Mutating a minibinder against a HEPN domain-containing protein

Target, a HEPN domain-containing protein from Archaea: MDLIDWCISNKSGIRISEPNDNMCKSYMNMAEESIKILPNVSQSRIWTATVSYYIFYYSLYALMLKIGVKSEKHTCSLEFMKQFLVNFYSREEIKSISSAFSSRIDLQYYSDRPVDATAIQNSKRGCGDFYIKTKMIISKITEKQVRAIRAGLAERMHKTL

Starting binder: SREAARADLSPGLTLSTLRGLIPMFKGAAEAGDDVDPNDEEAVRNFNDLMEALLEVYDEVEAQ

The two are predicted to dock like this:
Amino acid sequence: MDLIDWCISNKSGIRISEPNDNMCKSYMNMAEESIKILPNVSQSRIWTATVSYYIFYYSLYALMLKIGVKSEKHTCSLEFMKQFLVNFYSREEIKSISSAFSSRIDLQYYSDRPVDATAIQNSKRGCGDFYIKTKMIISKITEKQVRAIRAGLAERMHKTL
Amino acid sequence: SREAARADLSPGLTLSTLRGLIPMFKGAAEAGDDVDPNDEEAVRNFNDLMEALLEVYDEVEAQ
Repeated sequence: MDLIDWCISNKSGIRISEPNDNMCKSYMNMAEESIKILPNVSQSRIWTATVSYYIFYYSLYALMLKIGVKSEKHTCSLEFMKQFLVNFYSREEIKSISSAFSSRIDLQYYSDRPVDATAIQNSKRGCGDFYIKTKMIISKITEKQVRAIRAGLAERMHKTL
Repeated sequence: SREAARADLSPGLTLSTLRGLIPMFKGAAEAGDDVDPNDEEAVRNFNDLMEALLEVYDEVEAQ
């Protein structure tokens, strides 16, 4: 089973909702506030990785809310981006948020897993760029593009469910 | 450990910064997809980090 199909079938996975500009703005504000926090934790590997990831995540989820897609699972939000937002994000940007997610999991939950300082620095460097890219996407995305993405997901849901 | 997590947090954190970190950690726990809740080691490690964060917050707030 493809991961997106599992997300569609899972109660907490992924669903279509009404586009919500107010919540989109709220999540972009949380990303912006997290960017302000990041320099204050730079001495901490765990907190640098955590804050960097949440800058990526809040940004991505803001765009999802603008489109009208929700998920309660980080892995499903990432899979939605990989399959339905390919025209907005490069392969490298997708890899960057995925790496940031993995680093956060390893540092928060698995003390015996090595996490390279380079990976943490890449997350720190990439999260601000991802926020800026997403802000630009949100400002330029058209109703036609939103409808196309929603229709594509709805068609996939019809085939899966 | 909690001691290692506290050492990682100690230098120079303000109350404003600590207030920003707590929702990020609570949000991760509430999402429920980070780890299997039956993975006792993962749950313990997360709880150690959360406890360390809250202890530092309480100490800074009391100042």

All structures and binding effects described here were computed, not measured.

1. The first step made L9→Y in a binder loop, where the leucine rested against the target's W47. After this mutation, the binder was predicted to bind about as before. The tyrosine kept the contact and added a hydrogen bond to W47, which may only have repaid the cost of taking its hydroxyl out of water. The starting design remained the parent sequence, meaning the best so far and the basis of the next step.

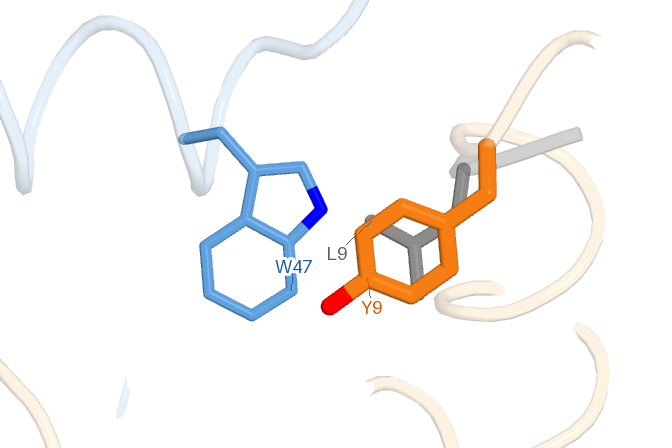
L9→Y beside target W47, with the old side chain in gray, the new one in orange and target residues in blue. In every panel, a dashed line is a polar contact in that particular model; the discussion ignores those that don't recur across predictions.

2. A42→M changed an alanine in the binder's third helix that lay against target Y109 and Y110. The change decreased the binder's computed affinity and was dropped. Methionine touched both tyrosines, and binder E41 gained contacts with target Y110 and S111. However, binder D34 lost its hydrogen bond to target Y109, and binder V35 lost contact with target Y110. The longer side chain probably disturbed the fit of the neighboring loop.

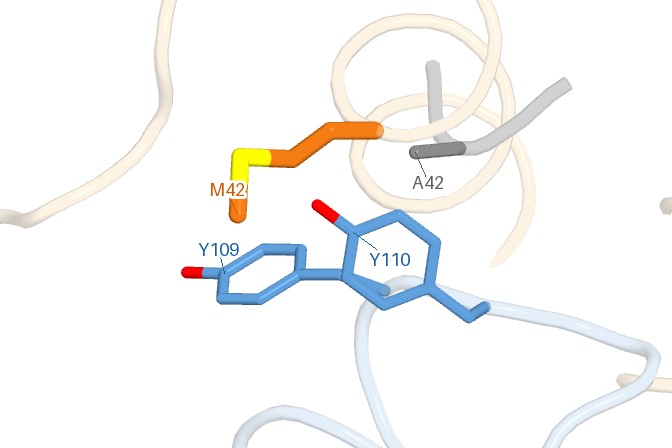
A42→M with target Y109 and Y110.

3. D8→Y and L9→I were made together. In the binder's first helix, D8 touched and hydrogen-bonded to target S44, while L9 leaned on target W47. Against the target, this variant was predicted to perform worse than the parent sequence, which was kept. It could not be placed reliably on the target, so contacts offered no explanation, and neither mutation could be singled out.

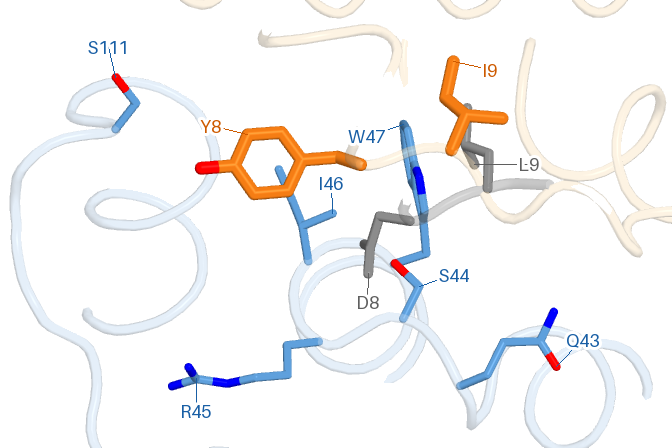
D8→Y and L9→I near target S44, I46 and W47.

4. P11→S and V35→F altered two binder loop positions. The backbone of P11 hydrogen-bonded to target Q43, and V35 sat against target Y109 and Y110. The variant was modelled to be about as good a binder as the parent sequence and was not adopted. S11 made no lasting contact and F35 touched only Y109, while binder D39 and E41 settled against target Y110. Gains and losses may have cancelled.

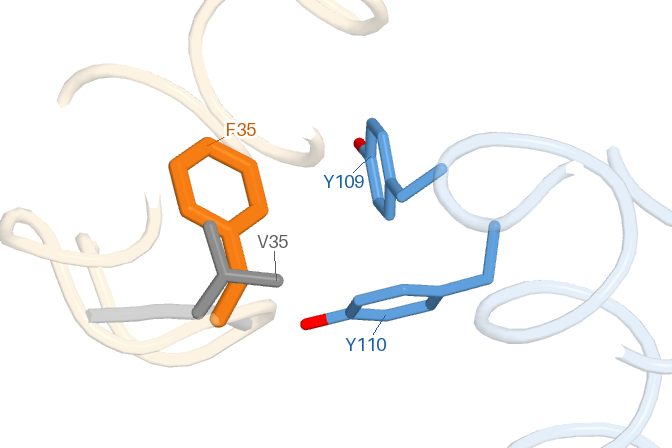
V35→F with target Y109 and Y110.

5. D8→S replaced the binder aspartate that touched and hydrogen-bonded to target S44. Introduced into this binder, it was a large improvement for predicted binding, and the variant became the parent sequence. The serine hydrogen-bonded to target W47. Farther away, binder M24 reached target T50, binder G32 formed a backbone hydrogen bond with target H74, and the salt bridge to target R104 passed from binder D34 to D33. A small, neutral hydroxyl probably suited the edge of the tryptophan better than a carboxylate, which is costly to shield from water.

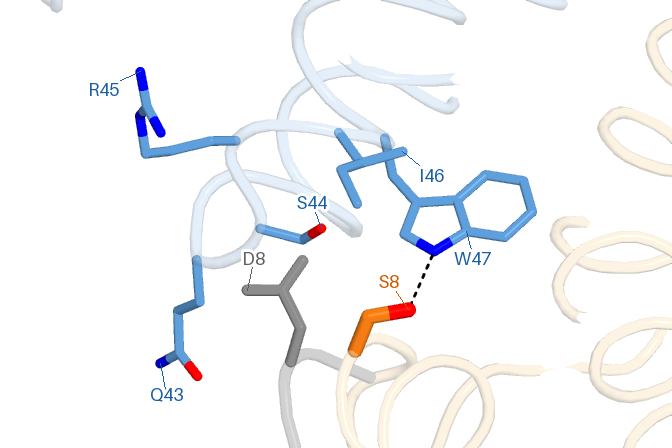
D8→S near target Q43, S44 and W47.

6. L49→P changed a leucine in the binder's third helix that contacted target I46 and Q108. After this mutation, the binder was expected to bind far more loosely, and the parent sequence stood. No dependable model of the complex emerged. Proline lacks the backbone NH that a helix uses for hydrogen bonding, so it may have distorted the helix as well as removing the leucine's nonpolar surface.

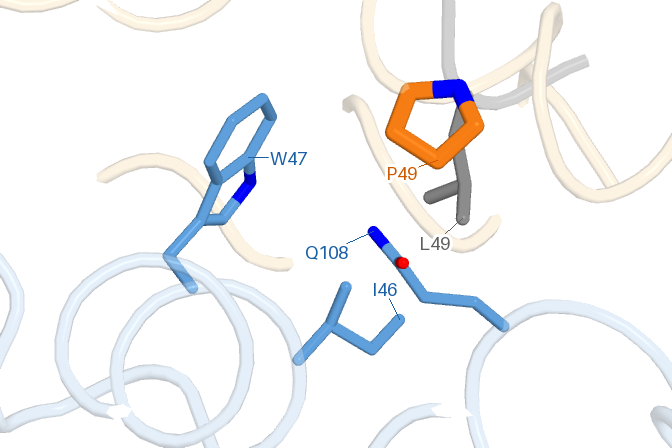
L49→P with target I46, W47 and Q108.

7. F25→Y was paired with A42→L. In the binder's second helix, F25 nestled against target W47, T50 and Q108, while A42 faced target Y109 and Y110. The pair sharply decreased predicted affinity and was discarded. The bound arrangement was too uncertain to read. A buried hydroxyl at position 25 or excess bulk at position 42, as suspected in step 2, could have been responsible.

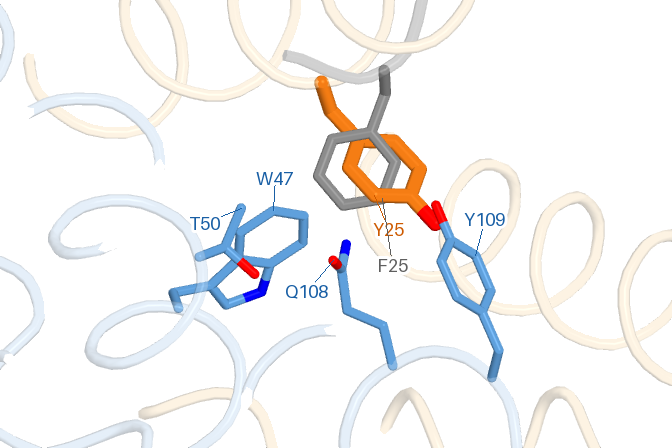
F25→Y with target W47, T50, Q108 and Y109.

8. D34→A replaced a binder loop aspartate that, in the model of the current parent sequence, formed a salt bridge with target K73 and a hydrogen bond with target T75. The variant was computed to perform far worse than the parent sequence and was set aside. It had no trustworthy placement on the target. An alanine side chain can make neither interaction, which suggested that the carboxylate helped anchor this loop.

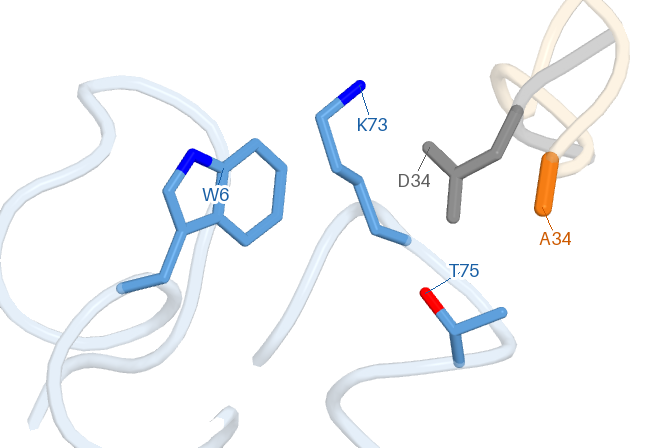
D34→A with target K73 and T75.

9. G27→D and A29→R both fell in the binder's second helix. G27 had no consistent target contact, and A29 only grazed target Y109. The variant was predicted to be a better binder than the parent sequence and took its place. The binder shifted on the target, with D27 lying against target Y54 and hydrogen-bonding to it and to target H74. Binder D33 lost its salt bridge to target R104 but regained contact with target K73. R29 found no steady partner, so the new polar bonds of D27 were a plausible explanation, although neither mutation was tested alone.

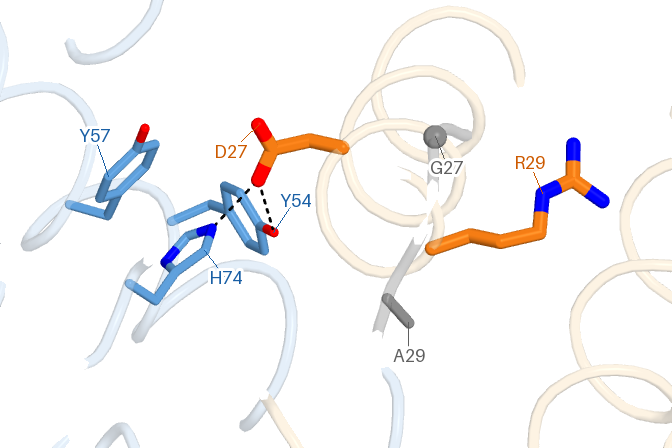
G27→D and A29→R near target Y54, Y57 and H74, with the old binder laid onto the new pose.

10. D27→E lengthened the binder's new acidic residue, which engaged target Y54 and H74. In the predictions this was a roughly neutral change for binding, so aspartate stayed. Glutamate touched and hydrogen-bonded to both partners and also to target Y57. The cost of ordering a more flexible side chain may have offset its extra reach.

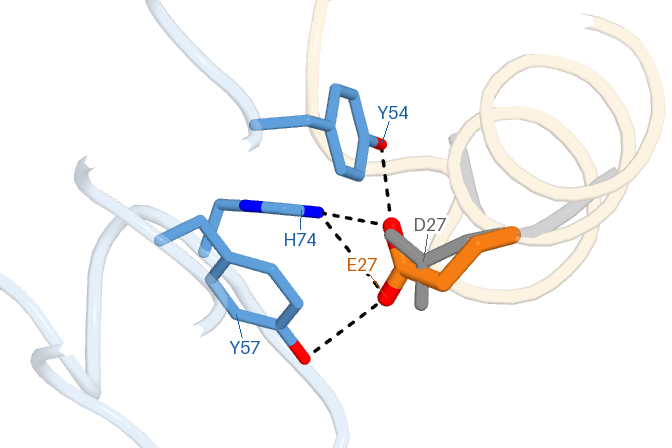
D27→E with target Y54, Y57 and H74.

11. V35→W enlarged the binder loop residue that sat against target Y109 and Y110. After this mutation, the binder was predicted to bind more loosely, and valine was retained. Tryptophan touched both tyrosines and hydrogen-bonded to Y109, but binder D34 lost its hold on Y109, and binder S8 lost a backbone hydrogen bond to target W47. Since phenylalanine had been tolerated in step 4, the larger indole may have been just enough to displace D34.

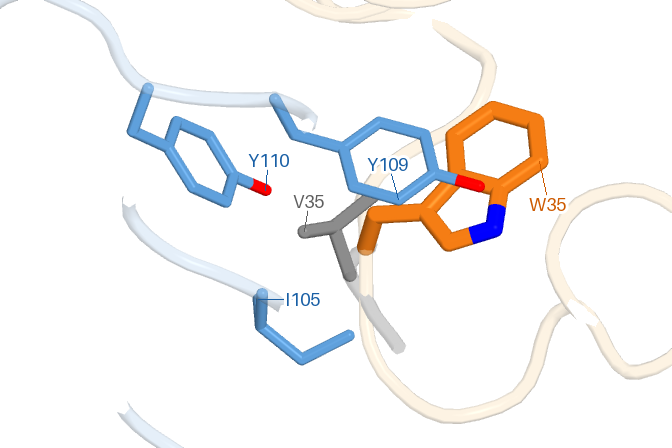
V35→W with target I105, Y109 and Y110.

12. D33→Y and D34→N replaced adjacent acids in the binder loop. D33 lay along target K73, H74 and T75, hydrogen-bonding to the backbone of H74 and T75 and to the T75 side chain. D34 now formed a salt bridge with target R104, touched target I105 and Y109, and hydrogen-bonded to the latter. The change greatly decreased computed affinity and was rejected. Y33 left the aspartate's site for Y109, and N34 kept a hydrogen bond to R104 without the charge pairing. Losing the backbone anchor, the salt bridge or both probably accounted for the result.

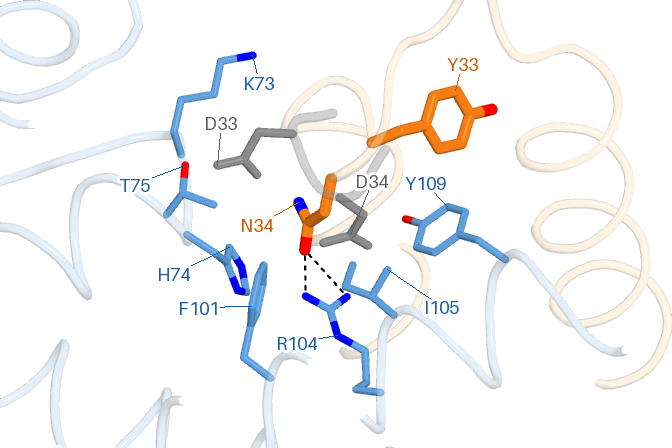
D33→Y and D34→N among target K73, H74, T75, R104 and Y109.

13. P11→G was combined with M24→I. Binder P11 by now had no stable target contact, whereas M24, in the second helix, fitted against target T50, V51 and Y54 and hydrogen-bonded to Y54 through its backbone. The variant was predicted to perform far worse than the parent sequence and went no further. I24 touched only Y54, and binder D27 traded target Y54 and H74 for Y58. The shorter, branched isoleucine probably could not reach as deeply as methionine, though glycine may also have loosened its loop.

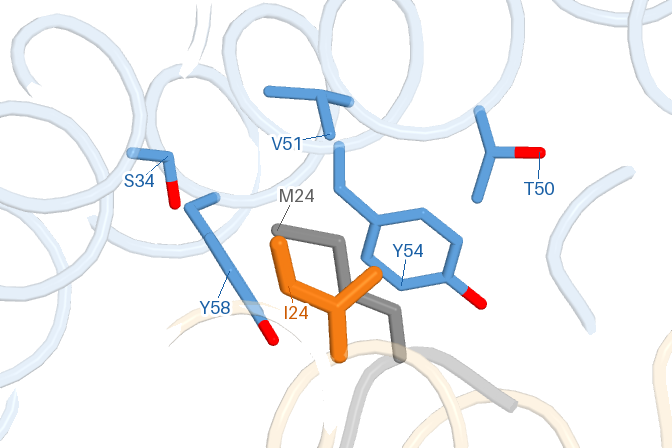
M24→I with target T50, V51, Y54 and Y58.

14. D34→S and F46→I were made together. Binder D34 engaged target R104, I105 and Y109, and F46, in the third helix, rested on target Q108 and Y109. The variant was modelled to be a far worse binder than the parent sequence and was not kept. I46 retained the phenylalanine's partners, but S34 only hydrogen-bonded to target T75. As in steps 8 and 12, the missing charge was a likely cause, although loss of the aromatic ring could have contributed.

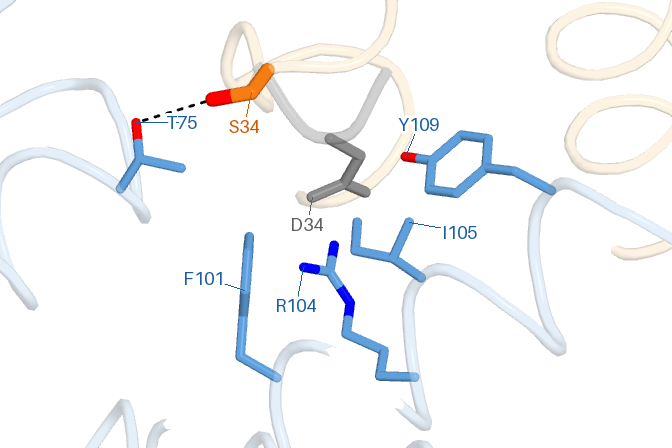
D34→S with target T75, R104, I105 and Y109.

15. T17→D changed a threonine in the binder's second helix that hydrogen-bonded to target N40. Introduced into this binder, it was an improvement for predicted binding and gave the new parent sequence. Aspartate kept the hydrogen bond and also packed against N40, while binder L13 met N40 and binder L21 met target I37. The carboxylate may have been a better partner for the asparagine's amide, seating this part of the binder more closely.

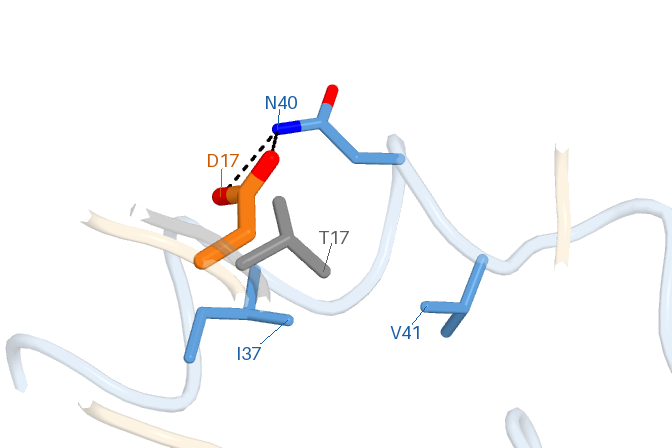
T17→D with target I37, N40 and V41.

16. L21→W replaced a leucine in the binder's second helix that touched target I37 and W47. After this mutation, the binder was expected to bind far more loosely, so leucine stayed. Tryptophan kept both partners and added target V41, and binder F25 reached target T50. These contacts did not explain the result, though fitting so large a ring may have introduced strain.

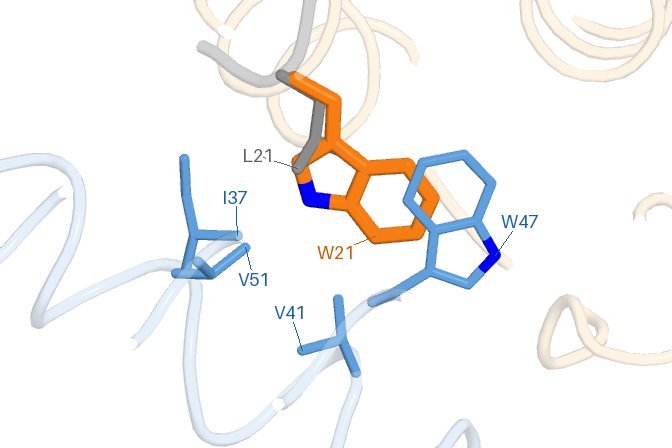
L21→W with target I37, V41, W47 and V51.

17. S10→T changed a binder loop serine that only brushed target N40, V41, Q43 and S44. The change left predicted affinity essentially unaltered and was not carried forward. Threonine hydrogen-bonded to the backbone of N40, but at such a lightly engaged position that bond may simply have replaced one with water.

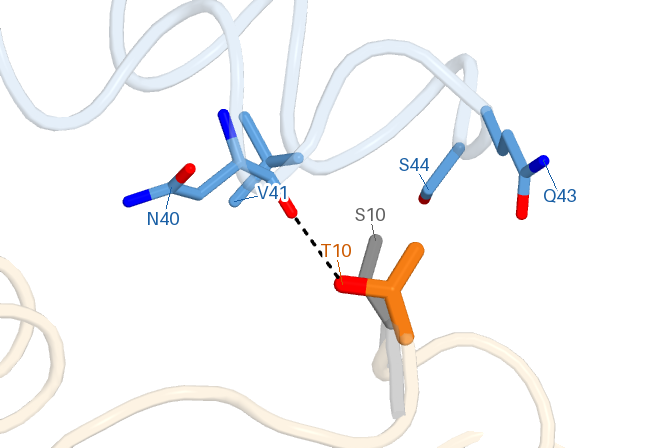
S10→T with target N40, V41, Q43 and S44.

18. L49→M replaced the binder leucine that contacted target I46 and Q108. The variant was computed to perform worse than the parent sequence, which was retained. Methionine still touched I46 but exchanged Q108 for target W47. Leucine's compact, branched shape probably filled this space better than a flexible chain.

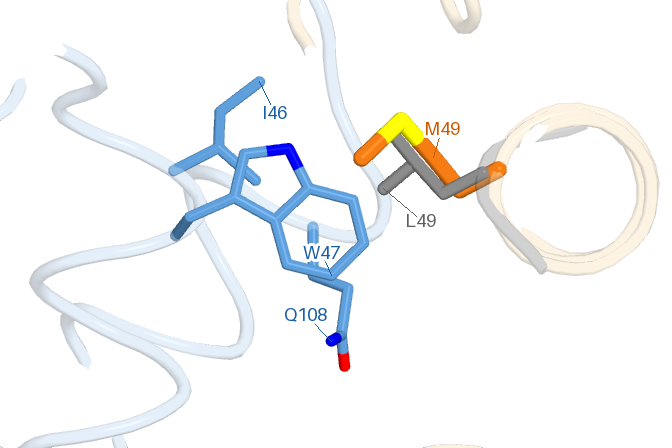
L49→M with target I46, W47 and Q108.

The best design overall carried D8→S, T17→D, G27→D and A29→R. It was predicted to bind far better than the starting binder, and its interface was modelled with confidence.

Final binder: SREAARASLSPGLTLSDLRGLIPMFKDAREAGDDVDPNDEEAVRNFNDLMEALLEVYDEVEAQ

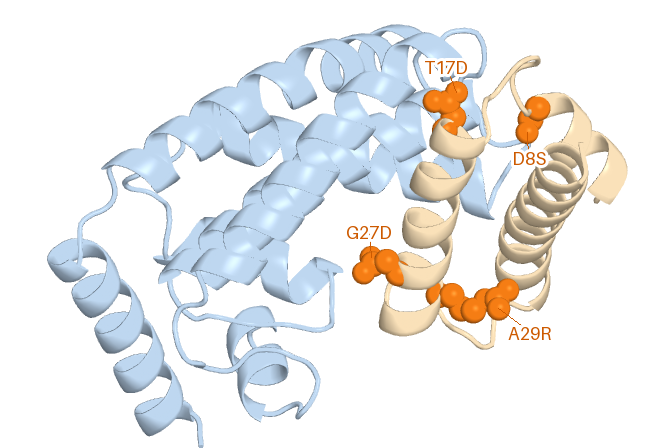
The whole final complex, with the target in pale blue, the binder in pale orange and the side chains that differ from the start as orange spheres.

The predictions favored a closely fitted nonpolar core, with binder L9, L21, F25 and L53 around target W47, binder M24 against target T50, V51 and Y54, and binder L49 against target I46 and Q108. Binder V35, A42, N45 and F46 gathered around target Y109, with a small residue preferred at position 42.

Around this core, they favored polar side chains matched to particular partners: serine at binder position 8 for target W47, aspartate at 17 for target N40, and either aspartate or glutamate at 27 for target Y54 and H74. In the binder loop, D33 held the backbone of target H74 and T75 while D34 paired with target R104, and every variant lacking D34 was predicted to bind far worse.

The predictions argued against removing that charge, putting proline or methionine at binder position 49, placing tryptophan at 21 or 35, or enlarging 42. F25→Y and M24→I were also suspect, though each was tried only with another mutation. Extra contacts alone were a poor guide, since several mutations added them with no gain in predicted binding.